Student: The target is a bacterial acyltransferase, with this sequence: MKCATGGGRRAGKDVYKTIHIKEKCWIGAEVLILPGVTIGKGCVVAAGAIVTTDVEENTMVAGVPARIIKRLPVL

The starting nanobody, numbered sequentially along its chain, is: QVKLQQSGGGLVQPGGSLRLSCAASESVSGFYEMGWYRQAPGNQRELVATITILGNIEYADSVKGRFTISRDNAKNTVYLQMNNLEPGDTAVYYCNLRVYGLYGRVYDYWGQGTQVTVSS

A model of the two together, with the target as the first chain:
Amino acid sequence: MKCATGGGRRAGKDVYKTIHIKEKCWIGAEVLILPGVTIGKGCVVAAGAIVTTDVEENTMVAGVPARIIKRLPVL
Amino acid sequence: QVKLQQSGGGLVQPGGSLRLSCAASESVSGFYEMGWYRQAPGNQRELVATITILGNIEYADSVKGRFTISRDNAKNTVYLQMNNLEPGDTAVYYCNLRVYGLYGRVYDYWGQGTQVTVSS
């Protein structure tokens, strides 16, 4: 499969960052997680959330941008 | 629409035990929790216990060590085992299903309530 090429201009330097999702997380449908974000152990990311910053362990986040909804008791 | 059918409850002597059940009429998509709240006459409805689909459990301080919440995933049913009951546990107990939807929306569904009476 060949990608089409247009005018040959590139926007800036490519930068790659990893996403880290620790164990025992629930990631809802249609979630977007920005590069470089770590989602701590035992988190819930509600459906449709856009996660722009790290999520502390045992936390539920939701919304655009994702915000803390509640803290979760440890499993 | 999801319906919650409660069963159990009744009259028991202090120190006795009861088991409450709550069945959801259909499976729920997404992240949710089920639990029990109670309301005595003249009081606000208060949390008793909750359990998430992942198994996170929370208890009110007044029932810790005496009450145990559990869930049967196959039957969409939550149970509350109430041991060493005290007169202060007398209330109407309501099953709750809280569903966490898109964009942080929260939907609460309630069962019909069941009376628990602890009388000496």

Tutor: All structures and effects here come from computed predictions, not measurements.

Student: What happens with arginine in place of the binder's Gly30, a CDR1 residue that only grazes the target's Trp26?

Tutor: Predicted binding is essentially unchanged. The arginine rests against the target's Ala47, apparently to little benefit, and the change is not kept.

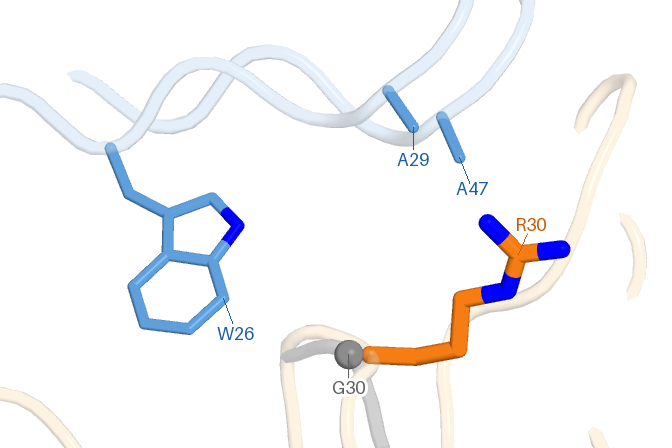
Arginine in place of Gly30 near the target's Trp26, Ala29 and Ala47, with the old residue gray, the new one orange and the target blue. In every panel, a dashed line is a polar contact in that particular model; the text counts only contacts that most of the models share.

Student: And leucine in place of Tyr103, in CDR3? The tyrosine lies against the target's Gly48 and Val64, and its backbone hydrogen-bonds to that of Ala47.

Tutor: This comes out ahead in the prediction and becomes the best design so far. Leucine keeps the backbone bond and the Gly48 contact, and meets Gly63 instead of Val64. It may fit these small target residues more comfortably.

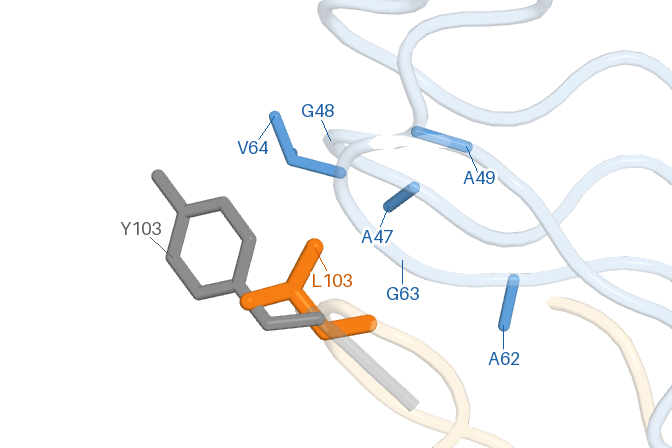
Leucine in place of Tyr103, beside the target's Ala47, Gly48, Gly63 and Val64.

Student: In CDR2, Ile53 sits against the target's Trp26. What about proline in place of it?

Tutor: The predicted effect is positive, so proline is carried forward. It still touches Trp26, and the binder's Leu54 now reaches the target's Cys25. Proline restricts the backbone, which may hold the loop in a useful shape.

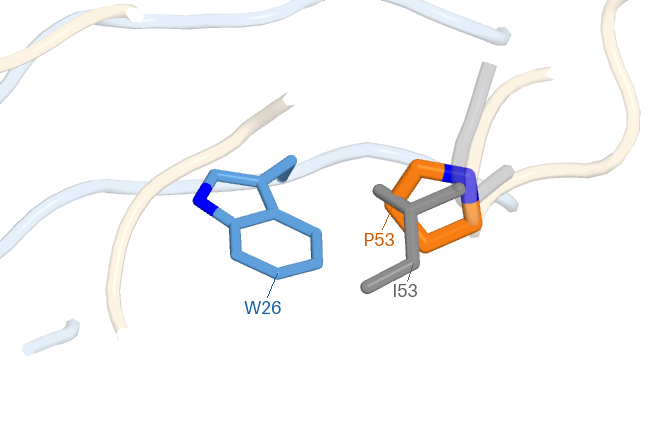
Proline in place of Ile53, beside the target's Trp26.

Student: Asn56, also in CDR2, hydrogen-bonds to the backbone of the target's Pro73 and touches Pro73 and Leu75. How does arginine in place of it fare?

Tutor: It is expected to be a weaker binder. Arginine keeps those contacts, touches Leu72 and adds hydrogen bonds to the target's Asn58 and Gly42 backbone. But the binder's Leu54 loses Cys25, so accommodating the long side chain may disturb the loop.

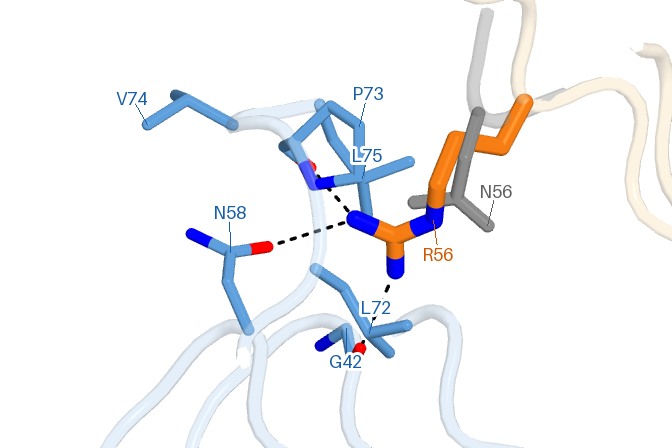
Arginine in place of Asn56, among the target's Gly42, Asn58, Leu72, Pro73 and Leu75.

Student: Consider valine in place of Phe31, glutamine in place of Glu33 and leucine in place of Asn56. In CDR1, Phe31 contacts the target's Trp26, Val44 and Met60, and Glu33 forms a salt bridge with Lys70. Asn56 holds Pro73.

Tutor: That design falls far behind in the prediction, with no reliable placement on the target. It gives up an aromatic ring, a charge and a hydrogen-bonding side chain at once, so their effects cannot be separated.

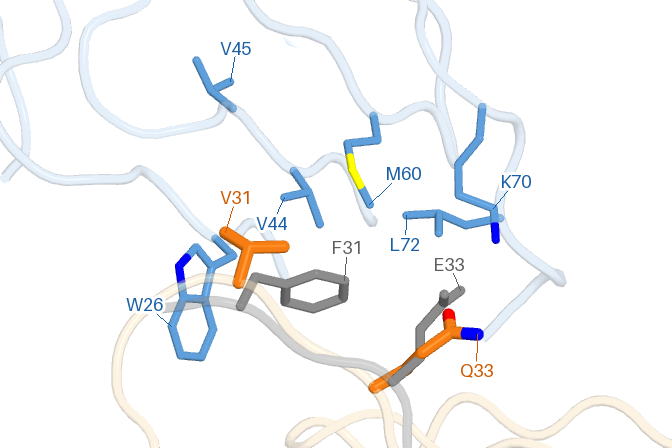
Valine in place of Phe31 and glutamine in place of Glu33, overlaid on the earlier design's pose near the target's Trp26, Val44, Met60 and Lys70.

Student: What about aspartate in place of Asn56, the residue bonded to the target's Pro73 backbone?

Tutor: Predicted binding is much weaker. Aspartate retains only the Leu75 contact, and the binder's Leu54 loses Cys25. Though shaped like asparagine, it cannot donate a hydrogen bond to a backbone carbonyl, which probably matters here.

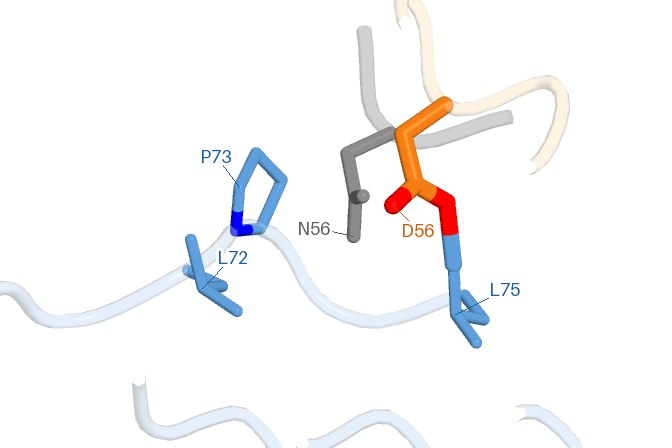
Aspartate in place of Asn56, near the target's Leu72, Pro73 and Leu75.

Student: And tyrosine in place of that same Asn56?

Tutor: This is predicted to weaken binding. Tyrosine touches the target's Leu72, Pro73 and Leu75, but its hydrogen bond shifts from Pro73 to the Gly42 backbone. In CDR3, the binder's Tyr100 also loses the target's Ile69. The site seems to prefer a compact, neutral donor, so asparagine stays.

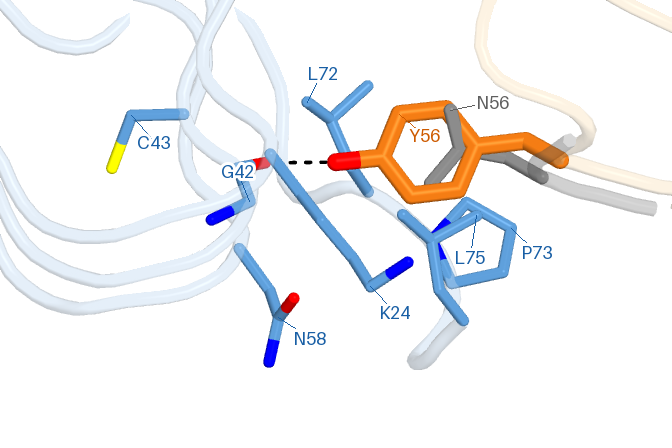
Tyrosine in place of Asn56, near the target's Gly42, Leu72, Pro73 and Leu75.

Student: Take tyrosine in place of Ser29, arginine in place of Gly101 and isoleucine in place of Leu103. Ser29 brushes the target's Trp26, and Gly101 brushes Ala46 and Ala47. Leu103 has the Ala47 backbone bond and touches Gly48 and Gly63.

Tutor: The predicted effect is strongly negative, and the binding position becomes uncertain. Large side chains replacing small ones could crowd the interface, but no single change can be blamed.

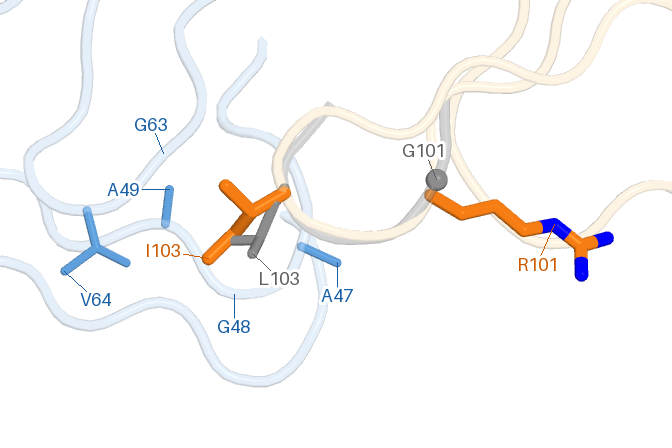
Isoleucine in place of Leu103 and arginine in place of Gly101, near the target's Ala47, Gly48 and Gly63.

Student: Leu102 in CDR3 rests on the target's Ala47. What does tyrosine in place of it do?

Tutor: It is predicted to strengthen binding, making this the best design so far. The ring covers both Ala47 and Gly48, and the binder's Glu33 now also packs against Lys70. A flat ring plausibly suits the surface these small residues leave exposed.

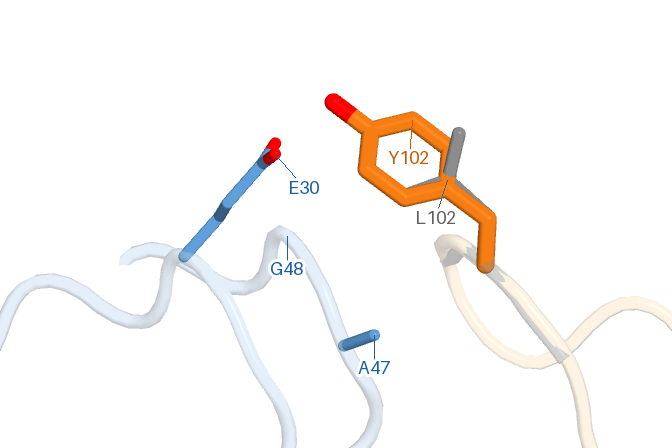
Tyrosine in place of Leu102, beside the target's Glu30, Ala47 and Gly48.

Student: How about leucine in place of Phe31, isoleucine in place of Leu54 and proline in place of Gly104? Phe31 meets the target's Trp26, Val44 and Met60, while Leu54 meets Cys25 and Trp26. Gly104 skims Ala46, Ala62 and Ile69.

Tutor: This is expected to be a much weaker binder, and it has no trustworthy pose. All three binding loops change together, so this design cannot show which change is responsible.

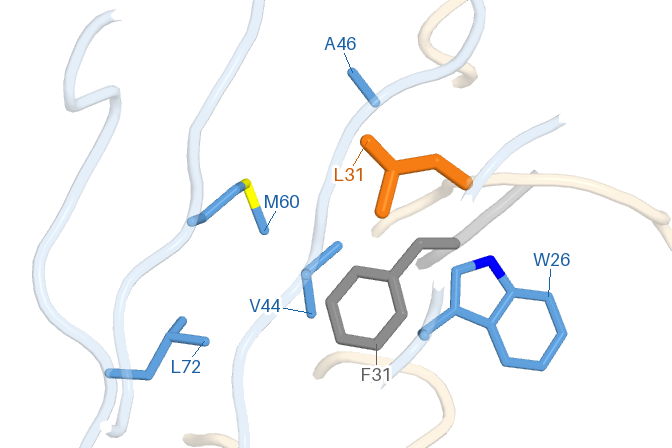
Leucine in place of Phe31, near the target's Trp26, Val44 and Met60.

Student: What about just alanine in place of Gly104, with its faint contacts to the target's Ala46, Ala62 and Ile69?

Tutor: It comes out behind in the prediction, so glycine stays. Alanine makes only a light contact with Ala62. In this version of CDR3, the added methyl group may limit the backbone without packing well enough to compensate.

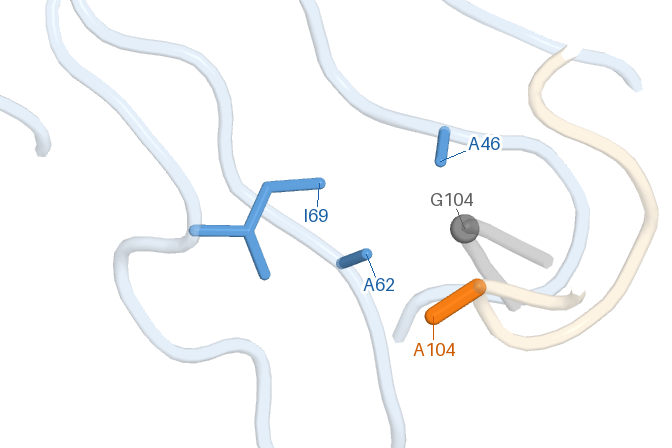
Alanine in place of Gly104, near the target's Ala46, Ala62 and Ile69.

Student: Suppose alanine in place of Gly104 comes with leucine in place of Gly30 and phenylalanine in place of Leu103. Gly30 grazes the target's Trp26, while Leu103 bonds to Ala47 and touches Gly48 and Gly63.

Tutor: Predicted binding is stronger, and all three changes are carried forward. Leu30 lightly touches Trp26 and Ala47. Phe103 only skims Ala47 and Gly63, without the backbone bond. However, Ala104 now sits firmly against Ala62, and the binder's Tyr102 touches and hydrogen-bonds to the target's Glu30. CDR3 may have settled differently. Since alanine alone is unfavorable, the gain seems to need one or both of the other changes.

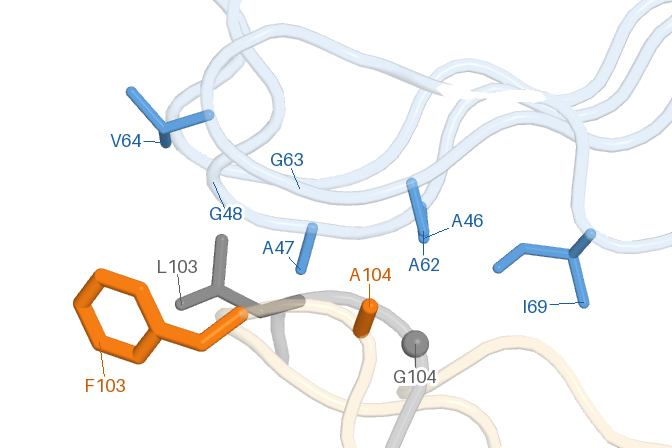
Phenylalanine in place of Leu103 and alanine in place of Gly104, near the target's Ala47, Ala62 and Gly63.

Student: What does leucine in place of Phe31 do by itself, where the ring meets the target's Trp26, Val44 and Met60?

Tutor: It is predicted to weaken binding greatly, leaving no dependable pose. Leucine is hydrophobic too, so this patch probably needs the ring's size and flat shape.

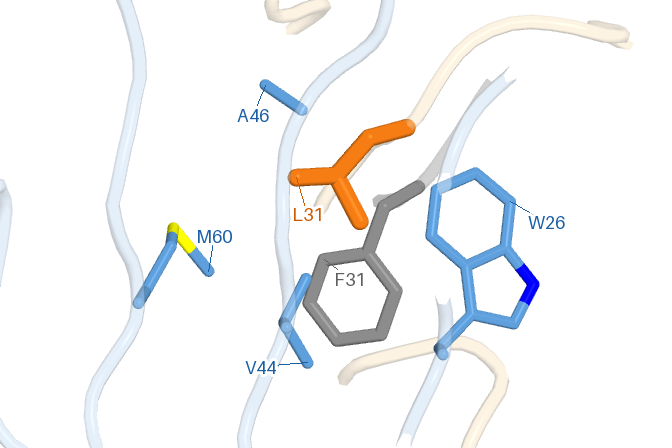
Leucine in place of Phe31, beside the target's Trp26, Val44, Ala46 and Met60.

Student: Leu54 now touches the target's Cys25, Trp26 and Leu75. What about phenylalanine in place of it?

Tutor: The design comes out far behind in the prediction. Phenylalanine keeps those neighbors and adds Lys24, so the contacts do not explain the drop. The ring may simply be the wrong shape for the space.

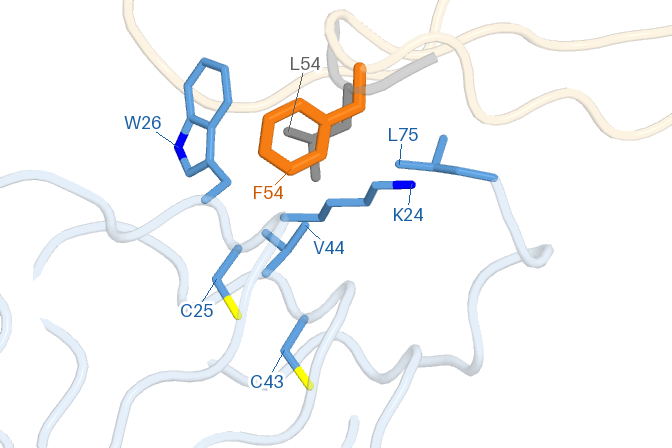
Phenylalanine in place of Leu54, among the target's Lys24, Cys25, Trp26 and Leu75.

Student: And tyrosine in place of Phe31, against the target's Trp26, Val44 and Met60?

Tutor: The predicted effect is negative. The ring meets the same residues, but the binder's Glu33 packs less closely against Lys70. A polar hydroxyl may sit poorly in this hydrophobic patch.

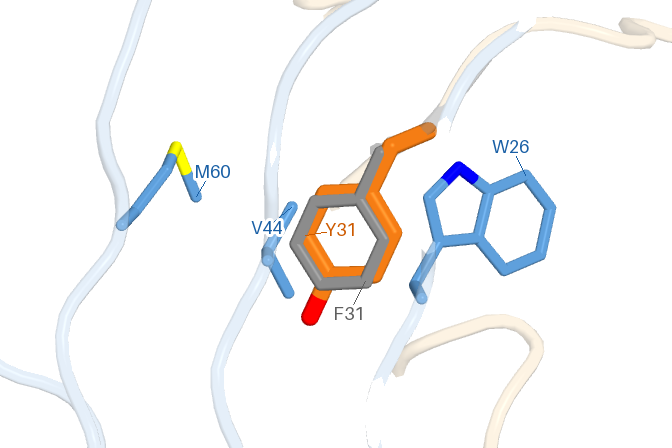
Tyrosine in place of Phe31, beside the target's Trp26, Val44 and Met60.

Student: Consider leucine in place of Phe31, aspartate in place of Tyr102 and lysine in place of Ala104. Phe31 occupies that patch, Tyr102 bonds to the target's Glu30 and covers Ala47 and Gly48, and Ala104 touches Ala62.

Tutor: Predicted binding is far weaker, with no clear docking position. Aspartate might repel Glu30, but leucine at 31 is already very damaging alone, so this says little about the other two changes.

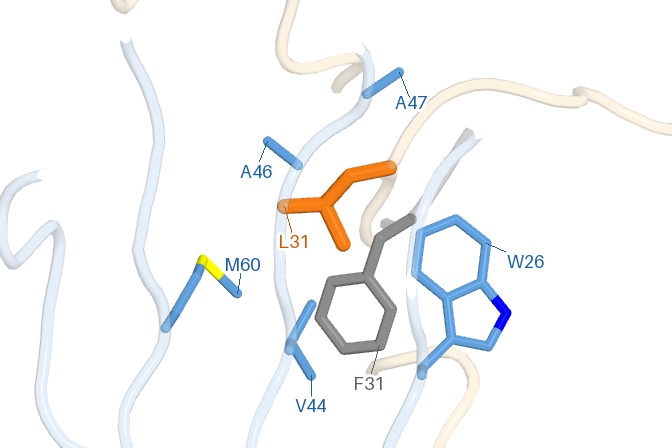
Leucine in place of Phe31, near the target's Trp26, Val44, Ala47 and Met60.

Student: How does histidine in place of Leu54 fare among the target's Cys25, Trp26 and Leu75?

Tutor: It is expected to be a far weaker binder. Histidine keeps only Trp26. The binder's Asn56 also loses its bond to Pro73, and Glu33 loses packing against Lys70. A polar ring seems to fit poorly and unsettle its neighbors.

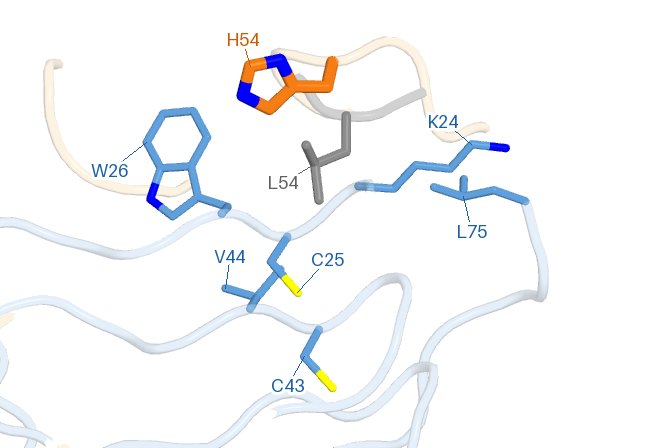
Histidine in place of Leu54, near the target's Cys25, Trp26 and Leu75.

Student: What about leucine in place of Ile57, a CDR2 residue that just grazes the target's Pro73?

Tutor: The predicted effect is about neutral, and isoleucine stays. Leucine makes the same faint contact, as might be expected for a similar side chain at the interface's edge.

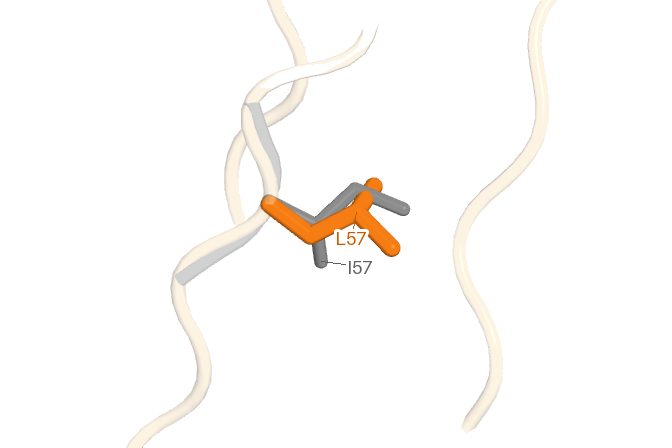
Leucine in place of Ile57, with no target residue close enough to be drawn.

Student: And glutamate in place of Leu54, which rests on the target's Cys25, Trp26 and Leu75?

Tutor: The predicted effect is strongly negative. As with histidine, only Trp26 remains in contact, and both the Asn56 bond to Pro73 and the Glu33 packing against Lys70 disappear. With the phenylalanine result, this suggests the site needs leucine's shape as well as its nonpolar character.

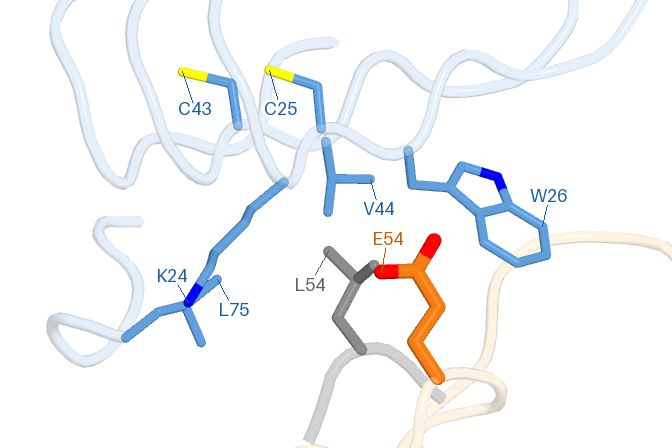
Glutamate in place of Leu54, near the target's Lys24, Cys25, Trp26 and Leu75.

Student: Which design is best overall?

Tutor: The one carrying Leu30, Pro53, Tyr102, Phe103 and Ala104. It comes out far ahead of the starting design in the prediction, with a confidently modelled interface.

Its sequence is: QVKLQQSGGGLVQPGGSLRLSCAASESVSLFYEMGWYRQAPGNQRELVATITPLGNIEYADSVKGRFTISRDNAKNTVYLQMNNLEPGDTAVYYCNLRVYGYFARVYDYWGQGTQVTVSS

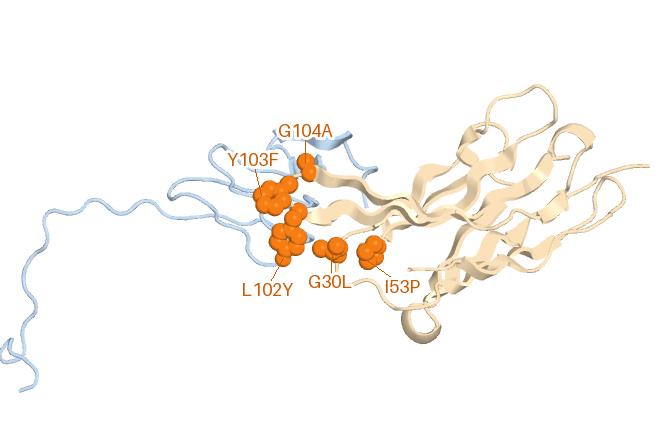
The final complex, with the target pale blue, the binder pale orange and the side chains that differ from the start as orange spheres.

Student: So what does this target want from a binder?

Tutor: The predictions favor a hydrophobic core around the target's Trp26: phenylalanine at binder position 31, also reaching Val44 and Met60, proline at 53, and leucine at 54, also reaching Cys25 and Leu75. Beside it, they favor asparagine at 56 for the Pro73 backbone bond. Glu33 pairs with the target's Lys70, and Tyr100 covers Met60 and Ile69, though neither is changed in isolation.

In CDR3, they favor tyrosine at 102, lying over the target's Ala47 and Gly48 and bonding to Glu30. Alanine at 104 is favored only in company with Leu30 and Phe103.

They disfavor removing the ring or adding a hydroxyl at 31, aromatic or polar residues at 54, and charged or bulky ones at 56. Extra contacts alone are no guarantee, since larger residues at 54 and 56 touch more of the target yet weaken predicted binding.